# Side-chain changes in a minibinder against phage protein Gp37/Gp68

A glutamine at the end of a helix, flanked by hydrophobic and acidic patches, is the most distinctive residue of this site on phage protein Gp37/Gp68. A 63-residue, two-helix minibinder was varied against it, and each design was compared with the baseline, the best design up to that point. All structures and binding effects described here were computed, not measured.

Target sequence: MNRTKIEWTDMSWNPVTGCLHDCEYCYARAISSRFKRSFEPEFHEKRIRQPLKENKSKRIFVCSMADLFGDWVDHEWIERVLHICKLSKQHTFQFLTKNPDRLLEFEFPDNCWIGCTAVDQEMYDKASVVLSQFDKQITFLSCEPLLGEIELDWLPDWLIVGACSNPKPLQPDKSWVLNMIDIVVSNKVPVFLKPNLKVVDHSCFKEFPVSRKVEVQASLY

Starting binder: QDSKEEIKELAEELYELKKKIREVRRKMRRAGGGDRKKYRAIYRFYKRKLRKAQRKLKKLRKK

Predicted complex (target, then binder):
Amino acid sequence: MNRTKIEWTDMSWNPVTGCLHDCEYCYARAISSRFKRSFEPEFHEKRIRQPLKENKSKRIFVCSMADLFGDWVDHEWIERVLHICKLSKQHTFQFLTKNPDRLLEFEFPDNCWIGCTAVDQEMYDKASVVLSQFDKQITFLSCEPLLGEIELDWLPDWLIVGACSNPKPLQPDKSWVLNMIDIVVSNKVPVFLKPNLKVVDHSCFKEFPVSRKVEVQASLY
Amino acid sequence: QDSKEEIKELAEELYELKKKIREVRRKMRRAGGGDRKKYRAIYRFYKRKLRKAQRKLKKLRKK
Repeated sequence: MNRTKIEWTDMSWNPVTGCLHDCEYCYARAISSRFKRSFEPEFHEKRIRQPLKENKSKRIFVCSMADLFGDWVDHEWIERVLHICKLSKQHTFQFLTKNPDRLLEFEFPDNCWIGCTAVDQEMYDKASVVLSQFDKQITFLSCEPLLGEIELDWLPDWLIVGACSNPKPLQPDKSWVLNMIDIVVSNKVPVFLKPNLKVVDHSCFKEFPVSRKVEVQASLY
Repeated sequence: QDSKEEIKELAEELYELKKKIREVRRKMRRAGGGDRKKYRAIYRFYKRKLRKAQRKLKKLRKK
């Protein structure tokens, strides 16, 4: 496992690599296409047990350069990853996907945080439908890059907001960000504003959720 | 197998219902008089369908 420059996690763990997403803001895809190289999915047998070798509790971002829940990823590969998470209860495993529907095929250990990328209203709508199905895990949305106005009609346990850095810097409209902040603060949902977000003072919001959900919360909704 | 396909279909239905609910809510905010009452009725109808589909999806996933 590797140290990471990602501000909201401790380590990255990449037992699966490669990504077949066709998104404009994906730098890795753009480079692969320019060189006509395959960015094919690969399972790394030598990496799968790395979390078991770390005894100190860590926040671990799983597959930082890939989408583990892409339709192209072998179901067995995902099950092996989740099995290691279940065995490594001292750690918190953070998952982030652009393909939320695939999450519905799996059961997650309680030490998993389940996140979806949502850059606009369409991605948010799909993510919120799926994430609302996970009552036992911390859920989060990564609105990085924020490329459009999002009306939050369902709230995750945690919200990340950031600007676009690749391929070119692009800031969201300030009112989009302020509206999201107003809603999550009013509902006591922690928010993390990434340093690349320049339209607001991001230093005021470096918040994190609790590590695990309290099991008895049936009356809150 | 059949459960997996039904789960996928329900997730897509929920997504479409959320889009419809948002559109109706925006129309209701801008409407006056009788049109607002019409959009409120449509909103309540879609909200009820959404809640039913959410419950059904949770039940299917617990199997």

## Helix 1 and the acidic patch

Predicted binding deteriorated sharply after the binder changes Arg22→Gln and Lys58→Gly. On helix 1, Arg22 had lain against target Gln121 and formed salt bridges with Asp125 and Glu151. On helix 2, Lys58 had paired with target Asp135 and hydrogen-bonded to Gln133 through its backbone. No reliable placement emerged. Lost charge or glycine's poor helix propensity could have contributed.

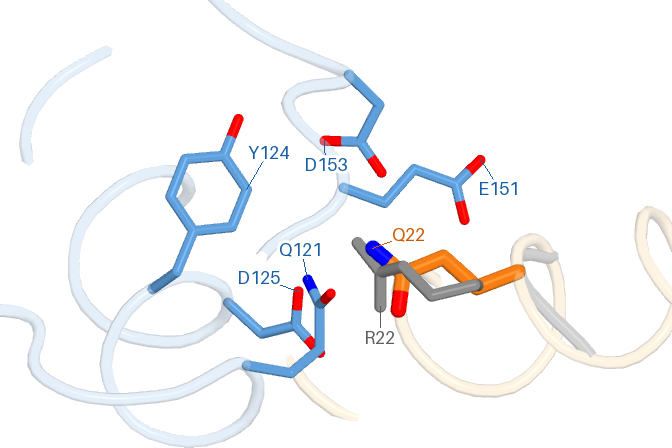
Arg22→Gln laid onto the earlier pose near target Gln121, Asp125 and Glu151, with the old side chain gray, the new one orange and target residues blue. Only one of the repeated predictions is pictured each time, with dashes for its possible hydrogen bonds; some don't hold up in repeat predictions, and the text doesn't count them.

Checked in silico, Leu14→Val with Tyr15→Phe looked like a major downgrade. These helix 1 residues had rested on the target, Leu14 on Val129 and Tyr15 on Asp125 and Lys126, and the variant's position was uncertain. Valine suits helices less well and phenylalanine lacks tyrosine's hydroxyl, but their effects were not separated.

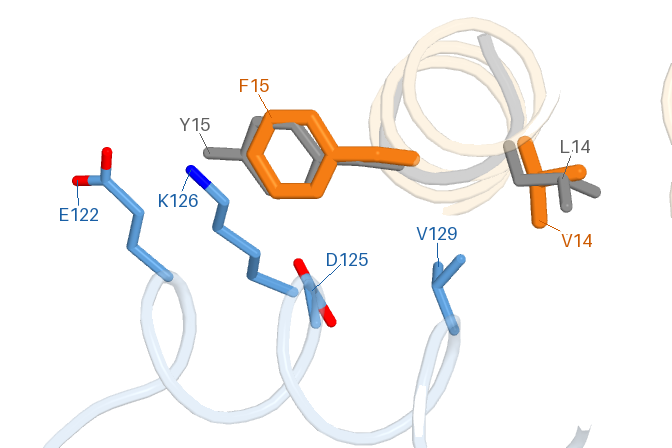
Leu14→Val and Tyr15→Phe beside target Asp125, Lys126 and Val129.

In the Arg22→Glu variant, the binder's predicted hold was far weaker, and no dependable pose was found. A carboxylate replaced the positive group that had bridged target Asp125 and Glu151, probably turning attraction into repulsion.

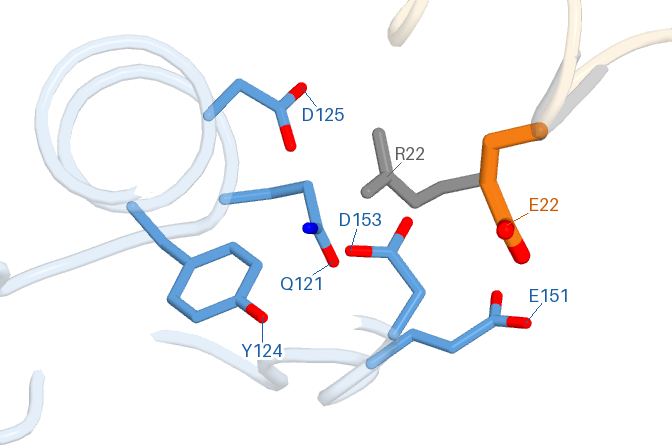
Arg22→Glu laid onto the earlier pose near target Asp125 and Glu151.

Modelled binding also deteriorated after Arg22→His, though less severely, and placement remained uncertain. Shorter and mostly neutral, histidine would presumably avoid glutamate's repulsion without replacing arginine's salt bridges to the target.

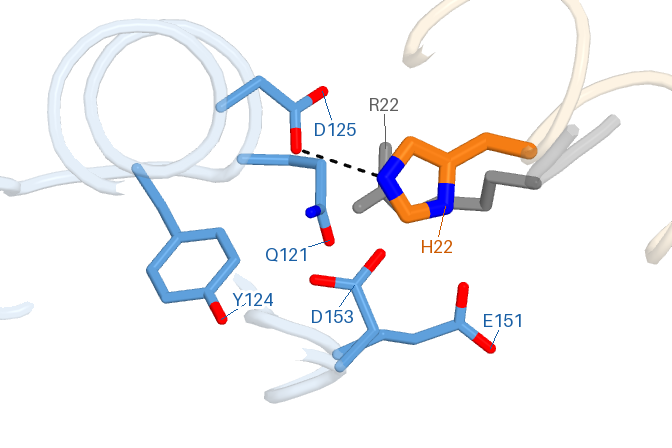
Arg22→His near target Gln121, Asp125 and Glu151.

Computationally, Glu6→Lys made little difference. Neither side chain, early in helix 1, kept a steady contact with the target, which may explain why reversing the charge was tolerated. The starting binder remained the baseline.

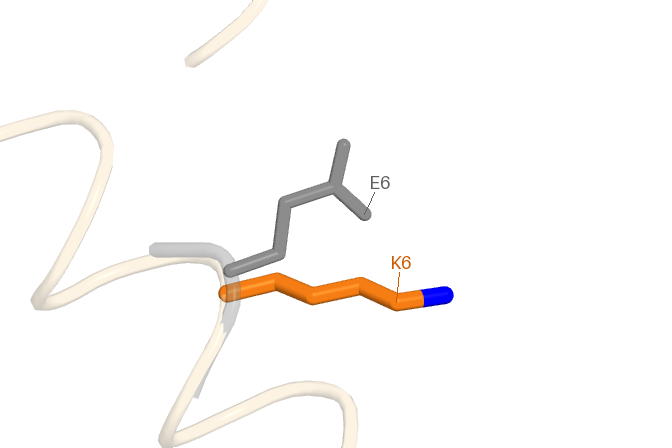
Glu6→Lys, with no target residue close enough to be drawn.

## Contacts around target Gln133 and Leu104

With Tyr15→Gln and Arg61→Met, the predicted hold was much weaker. Arg61, near the end of helix 2, had nestled against target Leu104, Gln133 and Phe134 and hydrogen-bonded to the Gln133 backbone. Methionine cannot donate that bond, while glutamine removed the ring facing target Asp125 and Lys126. Either loss might explain why the binder could not be placed reliably.

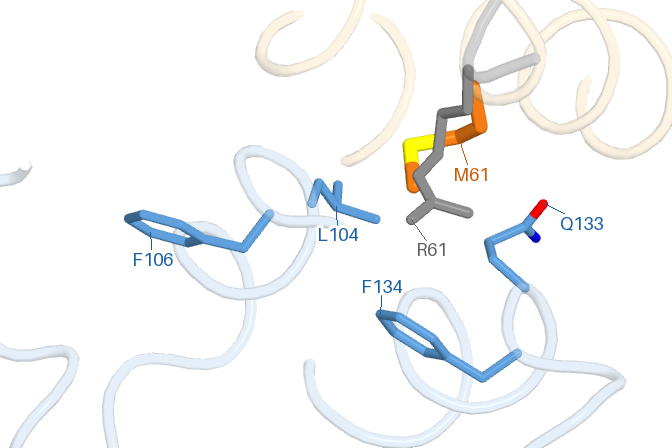
Arg61→Met among target Leu104, Phe106, Gln133 and Phe134.

Computed binding fell steeply after Arg61→Glu alone, again without a trustworthy pose. Like methionine, glutamate offers no donor for a target backbone carbonyl, suggesting that this position needed arginine's polar tip as well as its long stem.

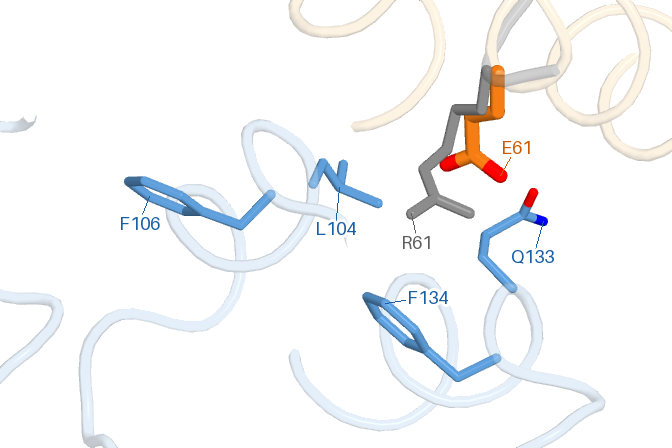
Arg61→Glu laid onto the earlier pose near target Leu104, Gln133 and Phe134.

In silico, Gln54→Leu looked like an upgrade. On helix 2, Gln54 had only grazed target Ser132 and Gln133, whereas Leu54 hydrogen-bonded to Gln133 through its backbone. Binder Tyr15 also reached target Asp101, although binder Glu12 came close to that like charge. Since the new bond did not involve the side chain, leucine may have helped by steadying the helix or adjusting its seating. This design became the baseline.

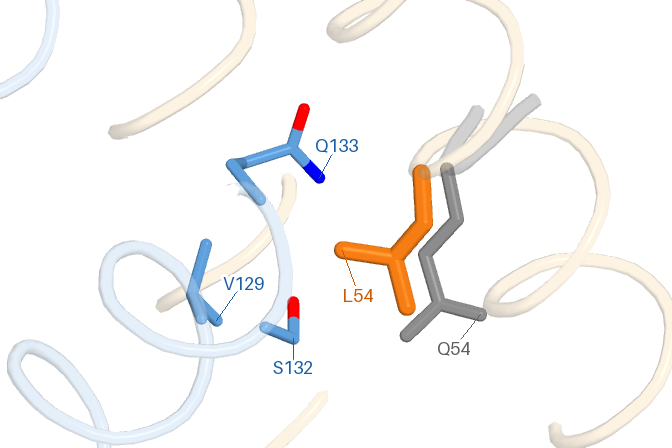
Gln54→Leu beside target Val129, Ser132 and Gln133.

In the variant with Lys8→Gln and Ala11→Leu, both on helix 1, the predicted hold was stronger. Ala11 had scarcely reached target Asp101 and Leu104, but Leu11 settled against both. Gln8 brushed Asp101, where lysine had made no lasting contact. Binder Glu12 no longer crowded Asp101, while binder Lys4 and Ile7 lost packing against target Glu105 and Leu104, respectively. Better filling by leucine was a plausible but unisolated cause, and both changes were carried forward.

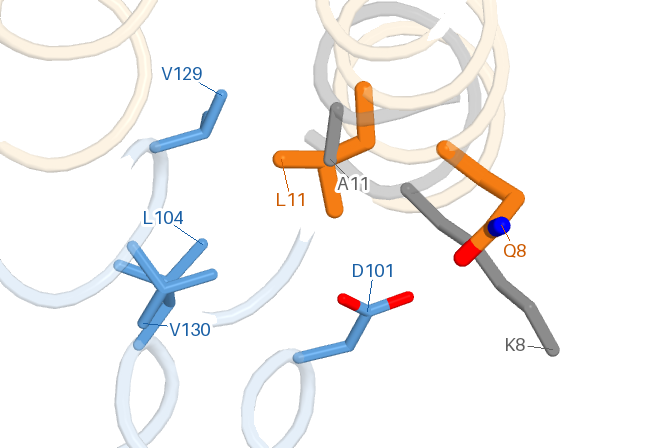
Ala11→Leu and Lys8→Gln near target Asp101, Leu104 and Val130.

Predicted binding deteriorated after Lys19→Ala and Ala53→Leu. Position 19 on helix 1 only skimmed target Asp125 with either side chain, and position 53 on helix 2 stayed clear of the target. Binder Leu54 even regained its backbone bond to target Gln133, which had lapsed in the baseline. The contacts did not explain the decline.

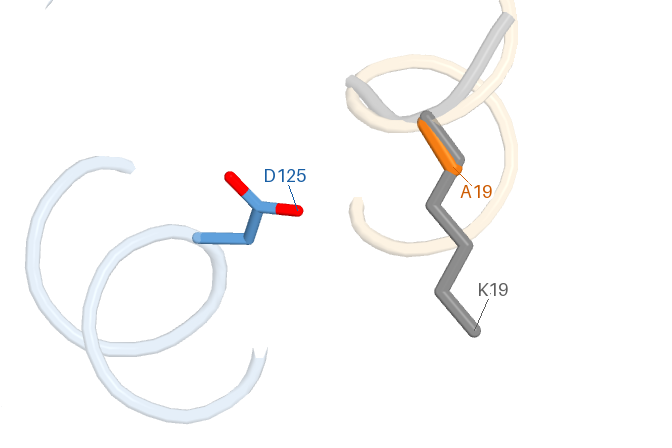
Lys19→Ala beside target Asp125.

Checked computationally, Leu11→His looked like a large downgrade, and the pose became uncertain. Leucine had fitted against target Asp101 and Leu104. A rigid, polar ring probably suited this partly hydrophobic spot less well than an aliphatic side chain.

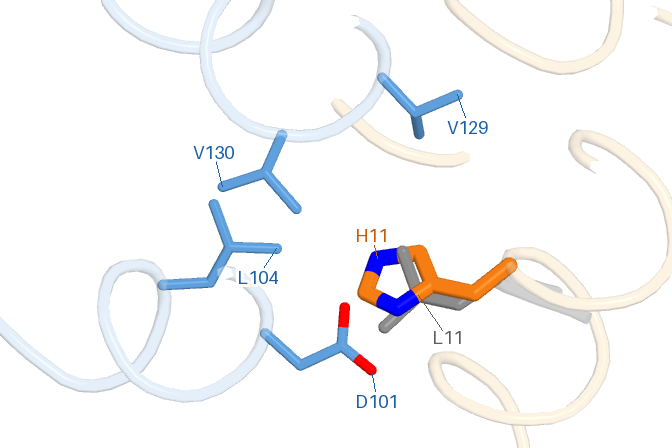
Leu11→His among target Asp101, Leu104, Val129 and Val130.

## The length of helix 1 and its neighbors on helix 2

With Lys18→Ser and Arg22→Asn, the modelled hold was far weaker. Midway along helix 1, Lys18 had lain across target Asp125 and Val129, hydrogen-bonded to Ser128 and paired with Asp153, while Arg22 paired with Asp125. The binder now adopted a different pose, with Ser18 bonded to the target's Val129 backbone and both new residues against Gln133. Short, neutral side chains apparently could not anchor it at the acidic patch.

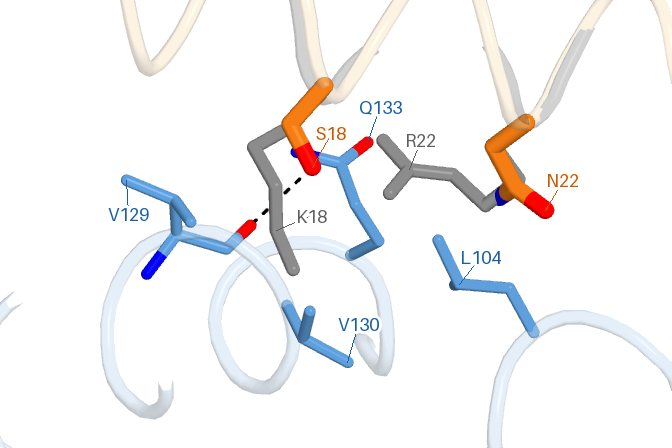
Lys18→Ser and Arg22→Asn near target Val129 and Gln133, with the old binder laid onto the new pose.

Predicted binding deteriorated greatly after Lys4→Glu and Leu54→Glu. Near the start of helix 1, Glu4 lost lysine's salt bridge to target Glu105. Glu54 made a backbone hydrogen bond to target Gln133, where leucine had made only light contact, and binder Leu57 slipped off target Leu104. Added negative charge may have been unfavorable on this acidic surface, though neither change was tested alone.

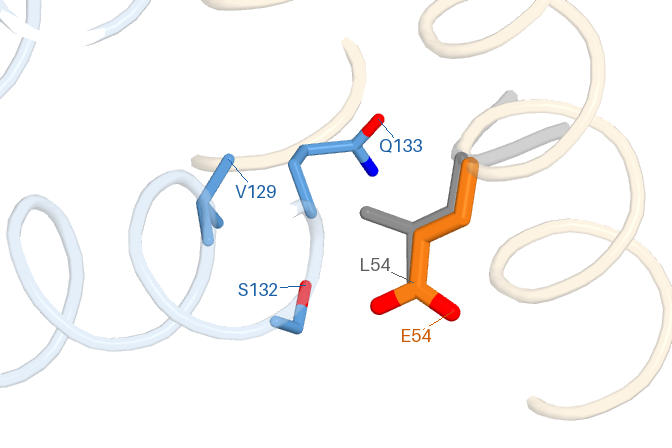
Leu54→Glu beside target Val129, Ser132 and Gln133.

In silico, Ile7→Met with Leu14→Ala looked like an upgrade. On helix 1, Met7 pressed against target Leu104, which isoleucine had hardly reached, and Ala14 kept the contact with Val129. Binder Lys58 gained packing against target Gln133, while Leu57 lost Leu104. Methionine's reach and alanine's small size may together have improved the fit. Both changes entered the baseline.

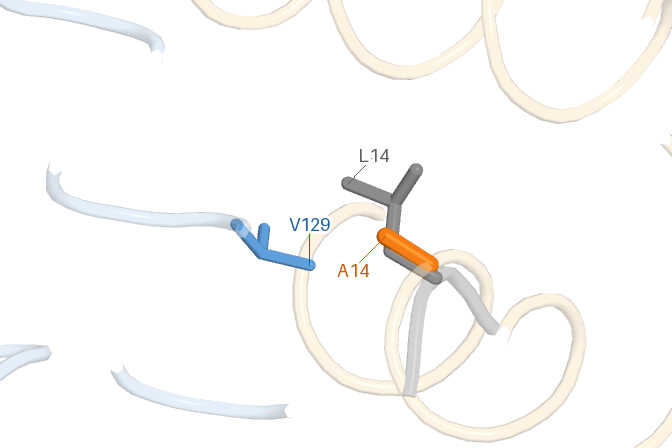
Leu14→Ala facing target Val129.

In the Lys18→Arg variant, the predicted hold was much weaker. Arginine retained lysine's contacts with target Asp125, Ser128, Val129 and Asp153, so these did not account for the loss. Its bulkier head may have fitted the space poorly.

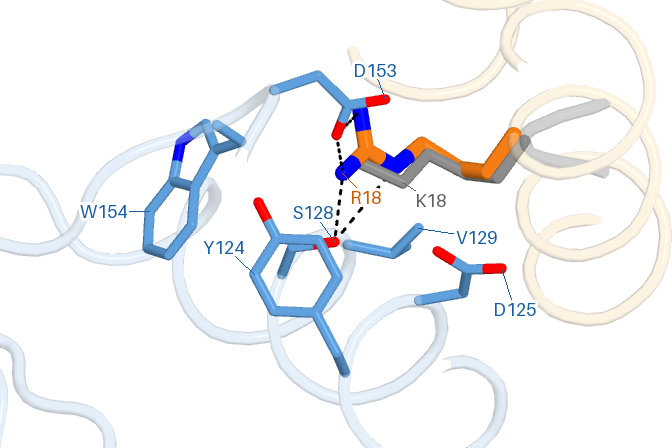
Lys18→Arg among target Asp125, Ser128, Val129 and Asp153.

Computed binding remained comparable after Gln1→Met and Arg26→Lys, and the baseline was kept. Position 1, in the terminal loop, made no stable contact either way. On helix 1, Lys26 only grazed target Glu151, with which arginine had formed a salt bridge. That bridge was perhaps dispensable because binder Arg25 also paired with Glu151.

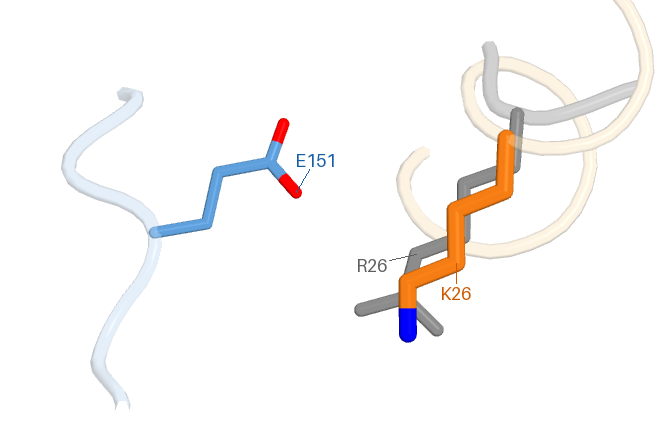
Arg26→Lys near target Glu151.

## The resulting interface

The best design carried Ile7→Met, Lys8→Gln, Ala11→Leu, Leu14→Ala and Gln54→Leu. It was predicted to bind far better than the starting binder, with a confidently modelled interface.

Final binder: QDSKEEMQELLEEAYELKKKIREVRRKMRRAGGGDRKKYRAIYRFYKRKLRKALRKLKKLRKK

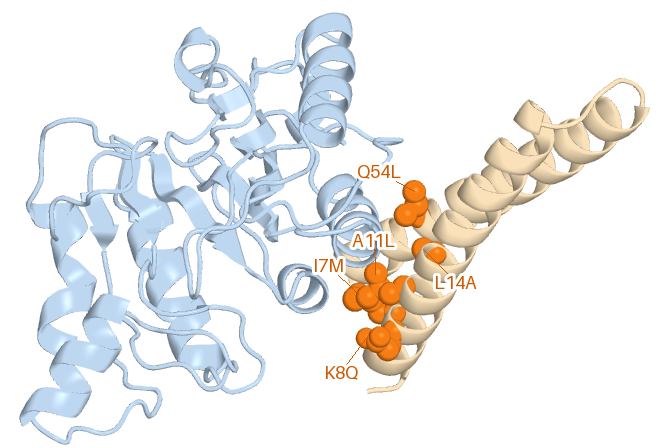
The final complex, with the target pale blue, the binder pale orange and side chains that differ from the start as orange spheres.

The predictions favored long, positive side chains facing the target's acidic patch: lysine specifically at binder position 18, reaching Ser128 and Asp153, and arginine at 22, against Asp125 and Glu151. They also favored arginine at 61, which in the final model bonded to the backbones of target Leu104, Phe106 and Gln133, and leucine over glutamine at 54.

Around target Leu104 and Val129, the preferred combination was nonpolar, with Met7, Leu11 and a small Ala14. Binder Tyr15, finally hydrogen-bonded to target Asp101, and Lys58, paired with target Asp135, appeared worth keeping, although both were altered only alongside other changes. The predictions disfavored glutamate at 22 or 61, histidine at 11 or 22, arginine at 18, and paired glutamates at 4 and 54.